The target is a PilZ domain-containing protein from Sphingomonadales.

Target sequence: MNAVFYSRPATPQRQREGERKSVRMIASIRERSATAHDAVISDLSRTGCRVSNIFLRAGNPIWVRFGHLAPIESRVIWARSDIAGIRFEHPLHPAVLDHITNRVAR

Starting nanobody, numbered sequentially along the chain: QVQLVESGGGLVQPGGSLRLSCAASGFTFSGYLMNWYRQVPGQGLEWVTSIDEEGDAGYADSVKGRFTVSRDNPKSTVSLQMNSLKPEDTGVYYCMAISLRNLFTFHWGQGTQVTVSS

Structure prediction before any mutation:
């Protein structure tokens, strides 16, 4: 009965940009012209995350890979010892963030 | 030409089950994160579940334990088994695909209606 009112959604309604989720997961991080290293991800949002167990330099571009997804172009915003704050160059699609944070086989 | 076609919706009583299917064509299915969204009357669009190329699934809290997503890459289909259905599960369910290679290319299906009512 409602087929005539179906429309293709343009964007998800919930605004999740900037919202950080307390997570603890492993991702692979690579700097330019360097070998990738596993690091611990926390405080993940559509726009960035906190990483630990890796030594990074503020200002450097990096590529963050969650599982087998495409590497996410990112930038180190701040770094202190083996902890850093990361911003993604382009915000993640909400579905991608939801997938990453809600996977059953984490 | 990319197509996502949902099917399997219908009217069901509370506590019942339905199985939705989404048939995909026009792209390399195994290279996509497959998603189910729903549009609940009077509310916004809600992410329900996703399944990646390796079969790892994620679920919204509201459906965890009741819904199971699966994919069949050779048949280019993703399915959603919905058990213990509640009136609040009523809505239009959309299949959505996002490229795992770039995370920016995505496609929507046209939707299938699920109505849970006594």

All structures and binding changes here are computed predictions, not measurements.

## Variant 1

Q: What happens to binding if we mutate the binder's serine 50 to glycine, isoleucine 98 to leucine and arginine 101 to lysine?

A: Predicted binding gets much weaker, with no reliable pose. CDR2's Ser50 had hydrogen-bonded to target His99, which glycine cannot replicate. In CDR3, Ile98 packed against target His93 and Val96, while Arg101 grazed Ala70. No single mutation can be blamed.

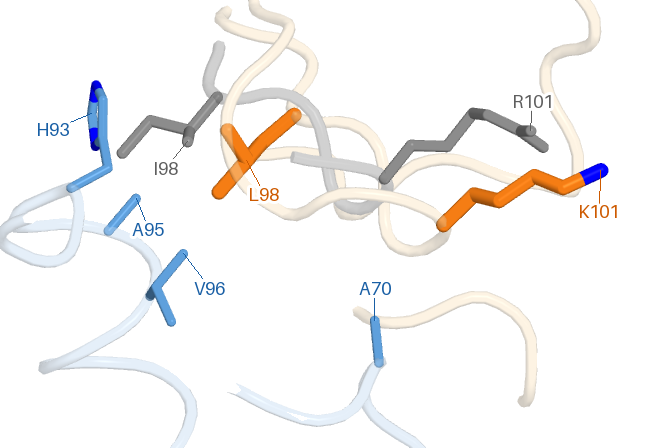
Isoleucine 98 to leucine and arginine 101 to lysine near target His93 and Val96, with old side chains gray, new ones orange and target residues blue. Only one of the repeated predictions is pictured each time, with dashes for its possible hydrogen bonds; the text counts only contacts that most of the models share.

## Variant 2

Q: Should a variant with asparagine 35 to tyrosine and glutamate 54 to glutamine bind better or worse than the running best?

A: Much worse, the prediction says, and its placement is uncertain. CDR1's Asn35 brushed target Ala95, and CDR2's Glu54 lay against target His68. Tyrosine may be too bulky beside Ala95.

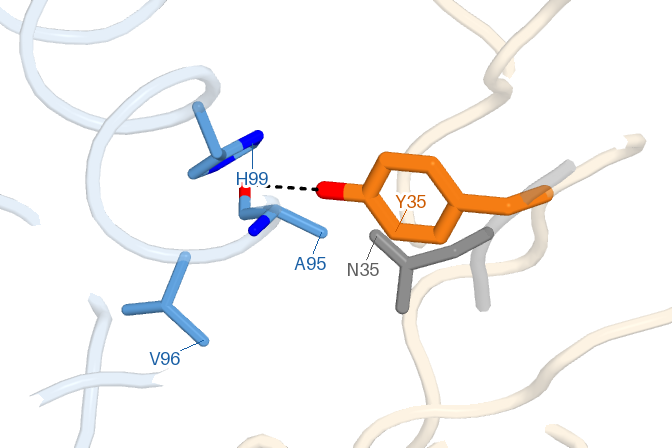
Asparagine 35 to tyrosine near target Ala95.

## Variant 3

Q: Does glutamate 54 to tyrosine improve binding, or is it a liability?

A: Neither; it is predicted to be neutral and is not kept. Tyrosine packs against target His68 as glutamate did, suggesting this contact needs no charge. Binder Asp56 gains contact with target Ala105.

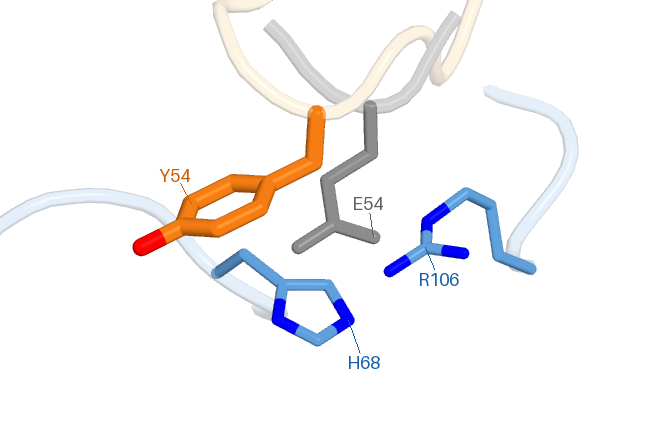
Glutamate 54 to tyrosine near target His68.

## Variant 4

Q: Would the binder bind better or worse after leucine 33 to lysine and tyrosine 59 to isoleucine?

A: Far worse in the model, which finds no dependable pose. CDR1's Leu33 covered Val96 and His99 on a target helix, whereas CDR2's Tyr59 only skimmed target Asn102. Burying lysine's charge could be costly.

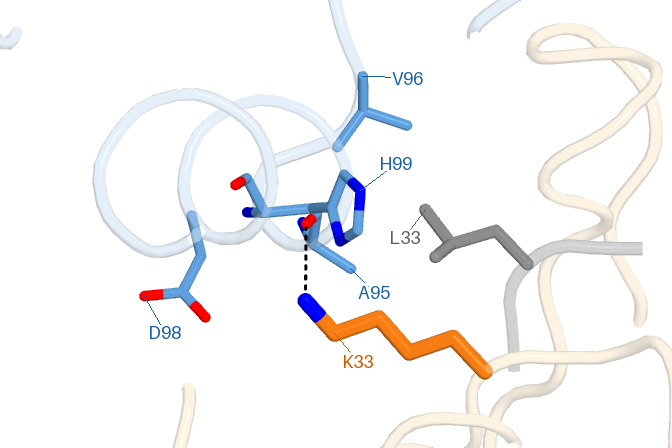
Leucine 33 to lysine near target Val96 and His99.

## Variant 5

Q: How does predicted affinity change with phenylalanine 104 to asparagine and phenylalanine 106 to asparagine?

A: It rises, making this the running best. These CDR3 rings packed against target His90 and His93 respectively; the asparagines hardly reach them. Framework Trp108 gains contact with target Arg8, but the contacts don't clearly explain the improvement.

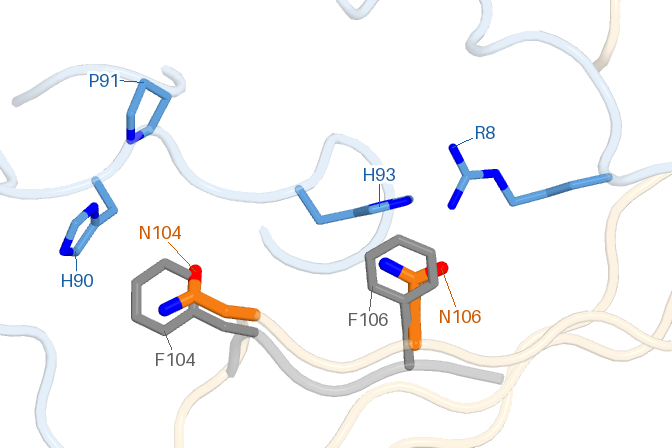
Phenylalanines 104 and 106 to asparagine near target His90 and His93.

## Variant 6

Q: What happens with serine 50 to tyrosine, aspartate 56 to serine and asparagine 106 to tyrosine?

A: Predicted binding weakens sharply, leaving no credible pose. CDR2's Asp56 and CDR3's Asn106 touched the target only lightly. Tyrosine may not fit where Ser50 hydrogen-bonded to target His99.

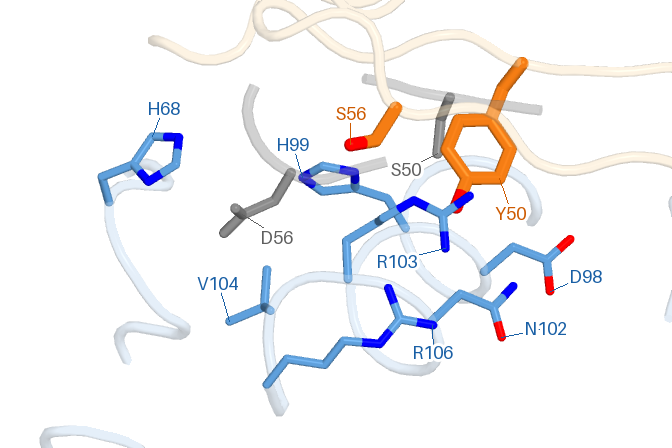
Serine 50 to tyrosine and aspartate 56 to serine near target His68 and His99.

## Variant 7

Q: Should glycine 58 to alanine with tyrosine 59 to alanine bind better or worse than the running best?

A: Better; predicted binding improves, and both carry forward. Both CDR2 positions previously made only glancing contact. Ala58 now packs against target His99 and Asn102, and Ala59 forms a backbone-to-backbone hydrogen bond with that asparagine. Together they may seat the binder more closely.

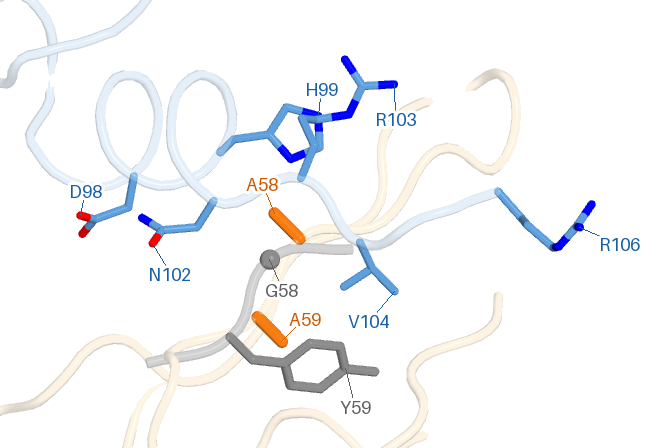
Glycine 58 and tyrosine 59 to alanine near target His99 and Asn102.

## Variant 8

Q: Do the binder mutations alanine 58 to asparagine, asparagine 102 to tryptophan and asparagine 106 to valine help or hurt?

A: They are a major predicted liability, and the pose is unresolved. Both CDR3 asparagines were peripheral, near target Ala70 and His93. Ala58 sat against target His99 and Asn102, where a larger residue may crowd.

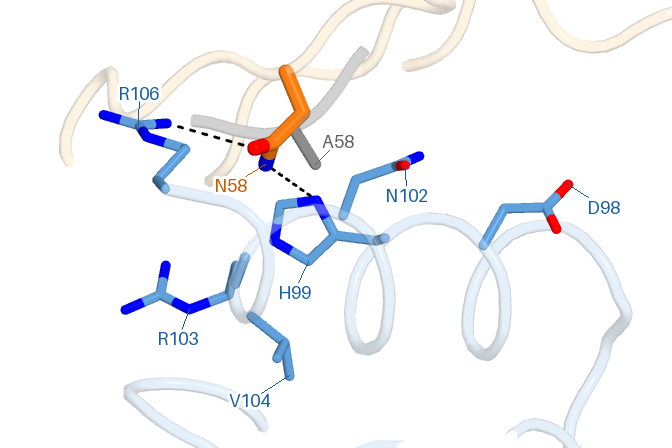
Alanine 58 to asparagine near target His99 and Asn102.

## Variant 9

Q: Would binding be better or worse after alanine 57 to threonine, alanine 58 to glutamate and asparagine 106 to tyrosine?

A: Much worse, by prediction, with no trustworthy pose. CDR2's Ala57 had paired its backbone with target Val104, and Asn106 grazed target His93. Glutamate may be too long for Ala58's niche beside target His99.

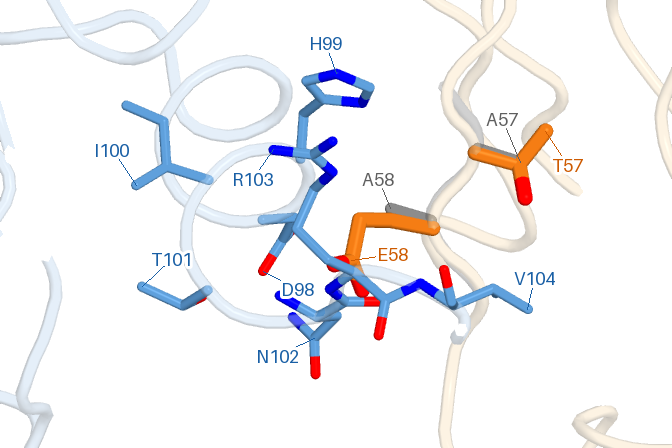
Alanine 57 to threonine and alanine 58 to glutamate near target His99 and Val104, overlaid on the earlier pose.

## Variant 10

Q: How does predicted affinity respond to glutamate 53 to aspartate, glutamate 54 to tyrosine and isoleucine 98 to valine?

A: It rises, giving a new running best. CDR2 position 53 still makes no steady contact, Tyr54 keeps target His68, and Val98 keeps target His93 but loses Val96. The pose shifts: binder Leu33 gains target Ala95 as Trp47 loses it, and binder Asp52 packs against target Leu69 and hydrogen-bonds to His99. Tyr54 alone was neutral earlier, so the gain may need the other mutations.

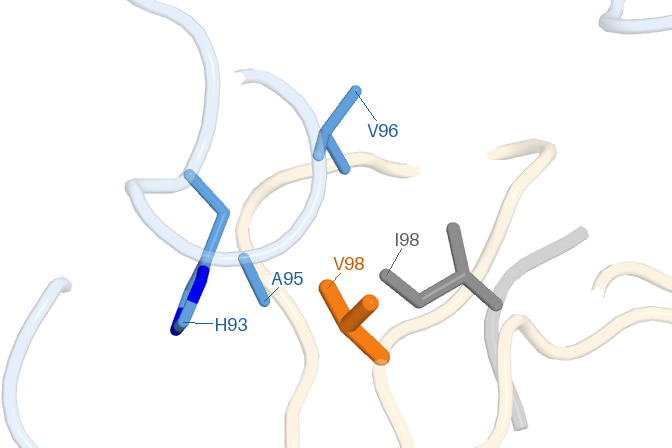
Isoleucine 98 to valine near target His93 and Val96.

## Variant 11

Q: What happens with alanine 57 to threonine, alanine 58 to serine and asparagine 104 to proline?

A: Predicted binding is roughly unchanged, so the running best stays. Thr57 preserves the backbone bond to target Val104, while Pro104 loses a faint contact with target Pro91. Ser58 retains its packing and hydrogen-bonds to target His99, as binder Asn106 now does to target His93. The new bonds may only repay the cost of displacing water.

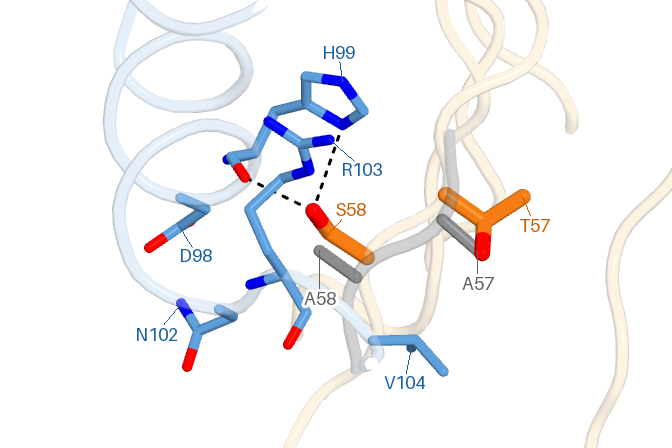
Alanine 57 to threonine and alanine 58 to serine near target His99 and Val104.

## Variant 12

Q: Should leucine 33 to tryptophan, serine 50 to leucine and asparagine 106 to glutamine bind better or worse than the running best?

A: Worse; predicted binding drops steeply, and no pose is convincing. Asn106 was marginal, but Leu33 and Ser50 both met target His99. Enlarging them probably crowds the helix, and leucine cannot replace serine's hydrogen bond.

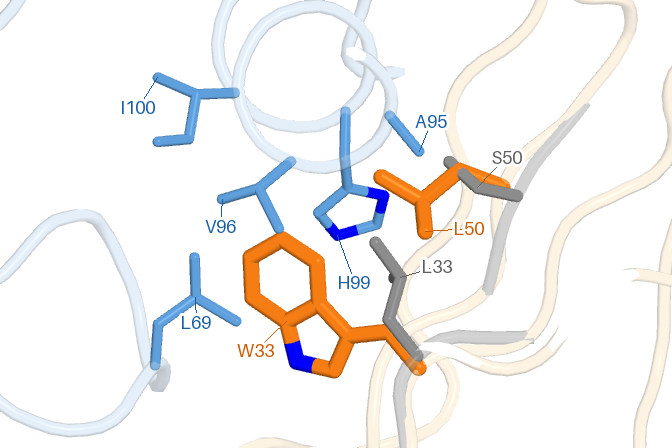
Leucine 33 to tryptophan and serine 50 to leucine near target Val96 and His99, overlaid on the earlier pose.

## Variant 13

Q: Are leucine 33 to aspartate and serine 50 to proline an improvement or a liability?

A: A severe predicted liability, with no settled pose. Aspartate brings charge where leucine covered target Ala95, Val96 and His99. Proline lacks the hydroxyl that bonded to His99 and may distort the binder's strand.

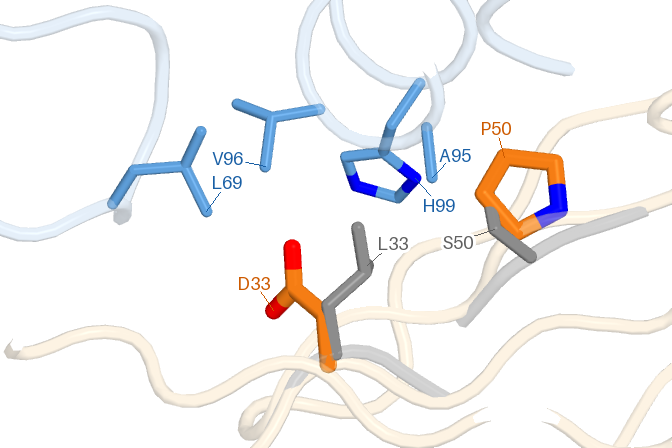
Leucine 33 to aspartate and serine 50 to proline near target Val96 and His99, overlaid on the earlier pose.

## Variant 14

Q: Would binding be better or worse after leucine 33 to glutamine, aspartate 52 to serine and alanine 57 to glutamine?

A: Far worse in the model, with placement unclear. Glutamine may be too polar for Leu33's patch, and serine too short for Asp52's bond to target His99. Ala57's backbone bond to target Val104 may also suffer.

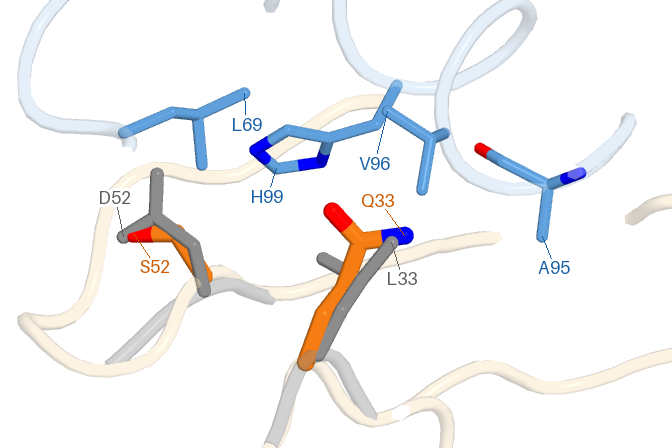
Leucine 33 to glutamine and aspartate 52 to serine near target Leu69 and His99, overlaid on the earlier pose.

## Variant 15

Q: How does predicted affinity change with asparagine 35 to tryptophan and tyrosine 54 to glutamate?

A: It falls sharply, without a reliable pose. Glutamate served against target His68 in earlier designs, so suspicion falls on the large ring replacing Asn35 beside target Ala95.

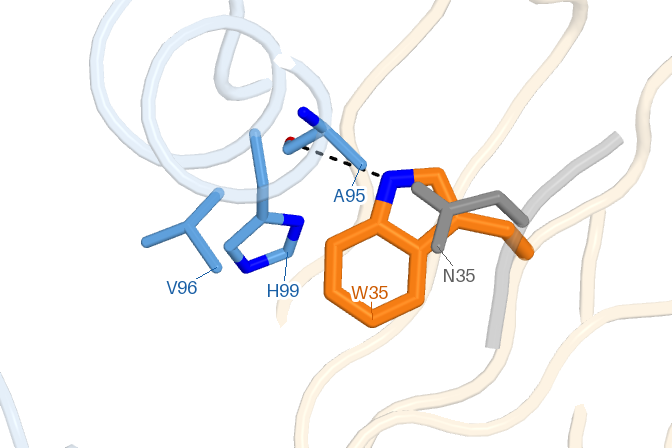
Asparagine 35 to tryptophan near target Ala95.

## Variant 16

Q: What happens with leucine 100 to isoleucine and asparagine 104 to serine?

A: Little; predicted binding is similar, and neither is kept. In CDR3, Ile100 retains leucine's hydrophobic contact with target Leu69 and adds Ala70. Ser104 gives up a slight touch on target Pro91.

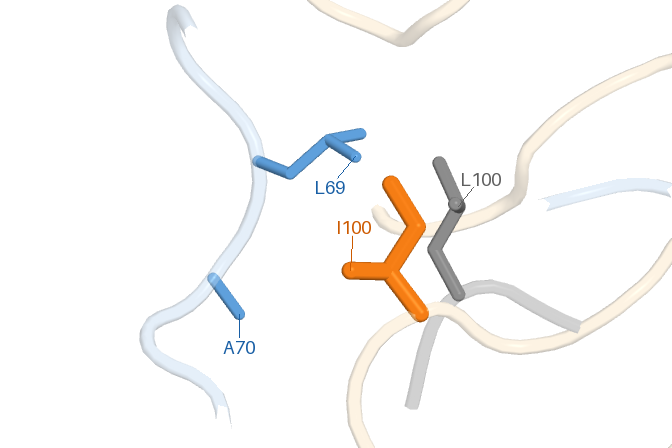
Leucine 100 to isoleucine near target Leu69 and Ala70.

## Variant 17

Q: Should the leucine 103 to glutamine variant bind better or worse than the running best?

A: Better, by prediction, and it becomes the running best. This CDR3 leucine only brushed target Leu92, His93 and Val96. Glutamine packs against them and hydrogen-bonds to the His93 backbone, so its amide probably supplies an anchor leucine could not.

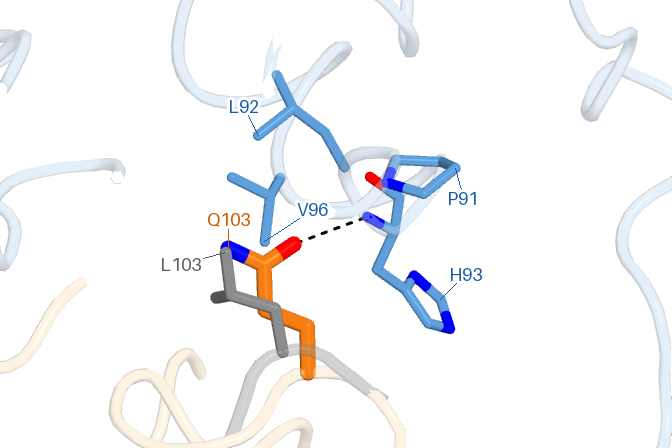
Leucine 103 to glutamine near target Leu92, His93 and Val96.

## Variant 18

Q: Do leucine 33 to phenylalanine, aspartate 52 to asparagine and aspartate 56 to phenylalanine help or hurt?

A: They hurt predicted binding badly, leaving the pose uncertain. Asp56 had hydrogen-bonded to target His68 and formed a salt bridge with Arg106; phenylalanine can do neither. Phe33 may crowd the target helix, and Asn52 may bond less well to His99.

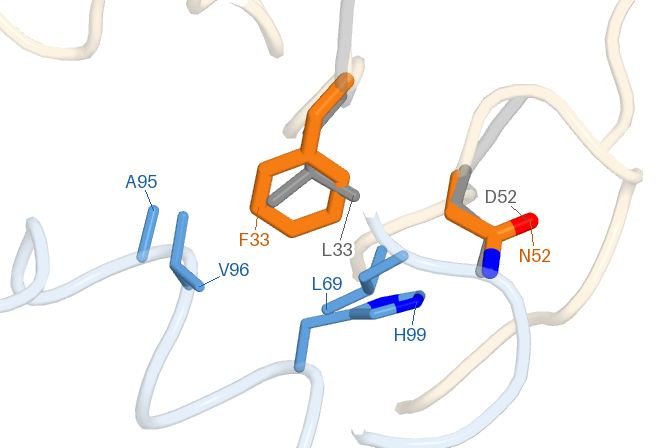
Leucine 33 to phenylalanine and aspartate 52 to asparagine near target Val96 and His99, overlaid on the earlier pose.

## What the predictions favor

The best design is variant 17, which also carries the mutations of variants 5, 7 and 10 and is predicted to bind far better than the start.

Its sequence: QVQLVESGGGLVQPGGSLRLSCAASGFTFSGYLMNWYRQVPGQGLEWVTSIDDYGDAAAADSVKGRFTVSRDNPKSTVSLQMNSLKPEDTGVYYCMAVSLRNQNTNHWGQGTQVTVSS

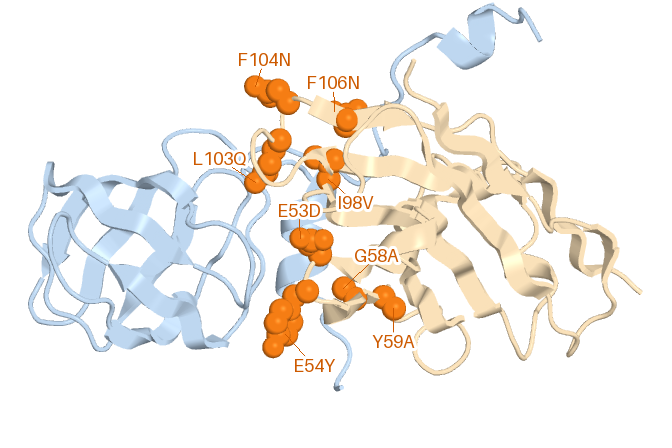
The final complex, with the target pale blue, the binder pale orange and side chains differing from the start as orange spheres.

The predicted interface centers on the target helix bearing Ala95, Val96 and His99. The predictions favor binder Leu33 against this patch, Ser50 and Asp52 hydrogen-bonding to His99, and alanine or serine at 58. Framework Tyr37 and Trp47 pack alongside.

On the target's loops, they favor binder backbone bonds from 57 and 59 to Val104 and Asn102, and an aspartate at 56 for His68 and Arg106. CDR3 is best served by valine at 98 against target His93, leucine or isoleucine at 100 against target Leu69, and glutamine at 103 bonding to the His93 backbone. Binder positions 54 and 104 tolerate variety.

The predictions disfavor replacing Leu33, Ser50 or Asp52, placing large rings at 35, and going beyond serine's size at 58. These mutations always came with others, so each warning remains an inference.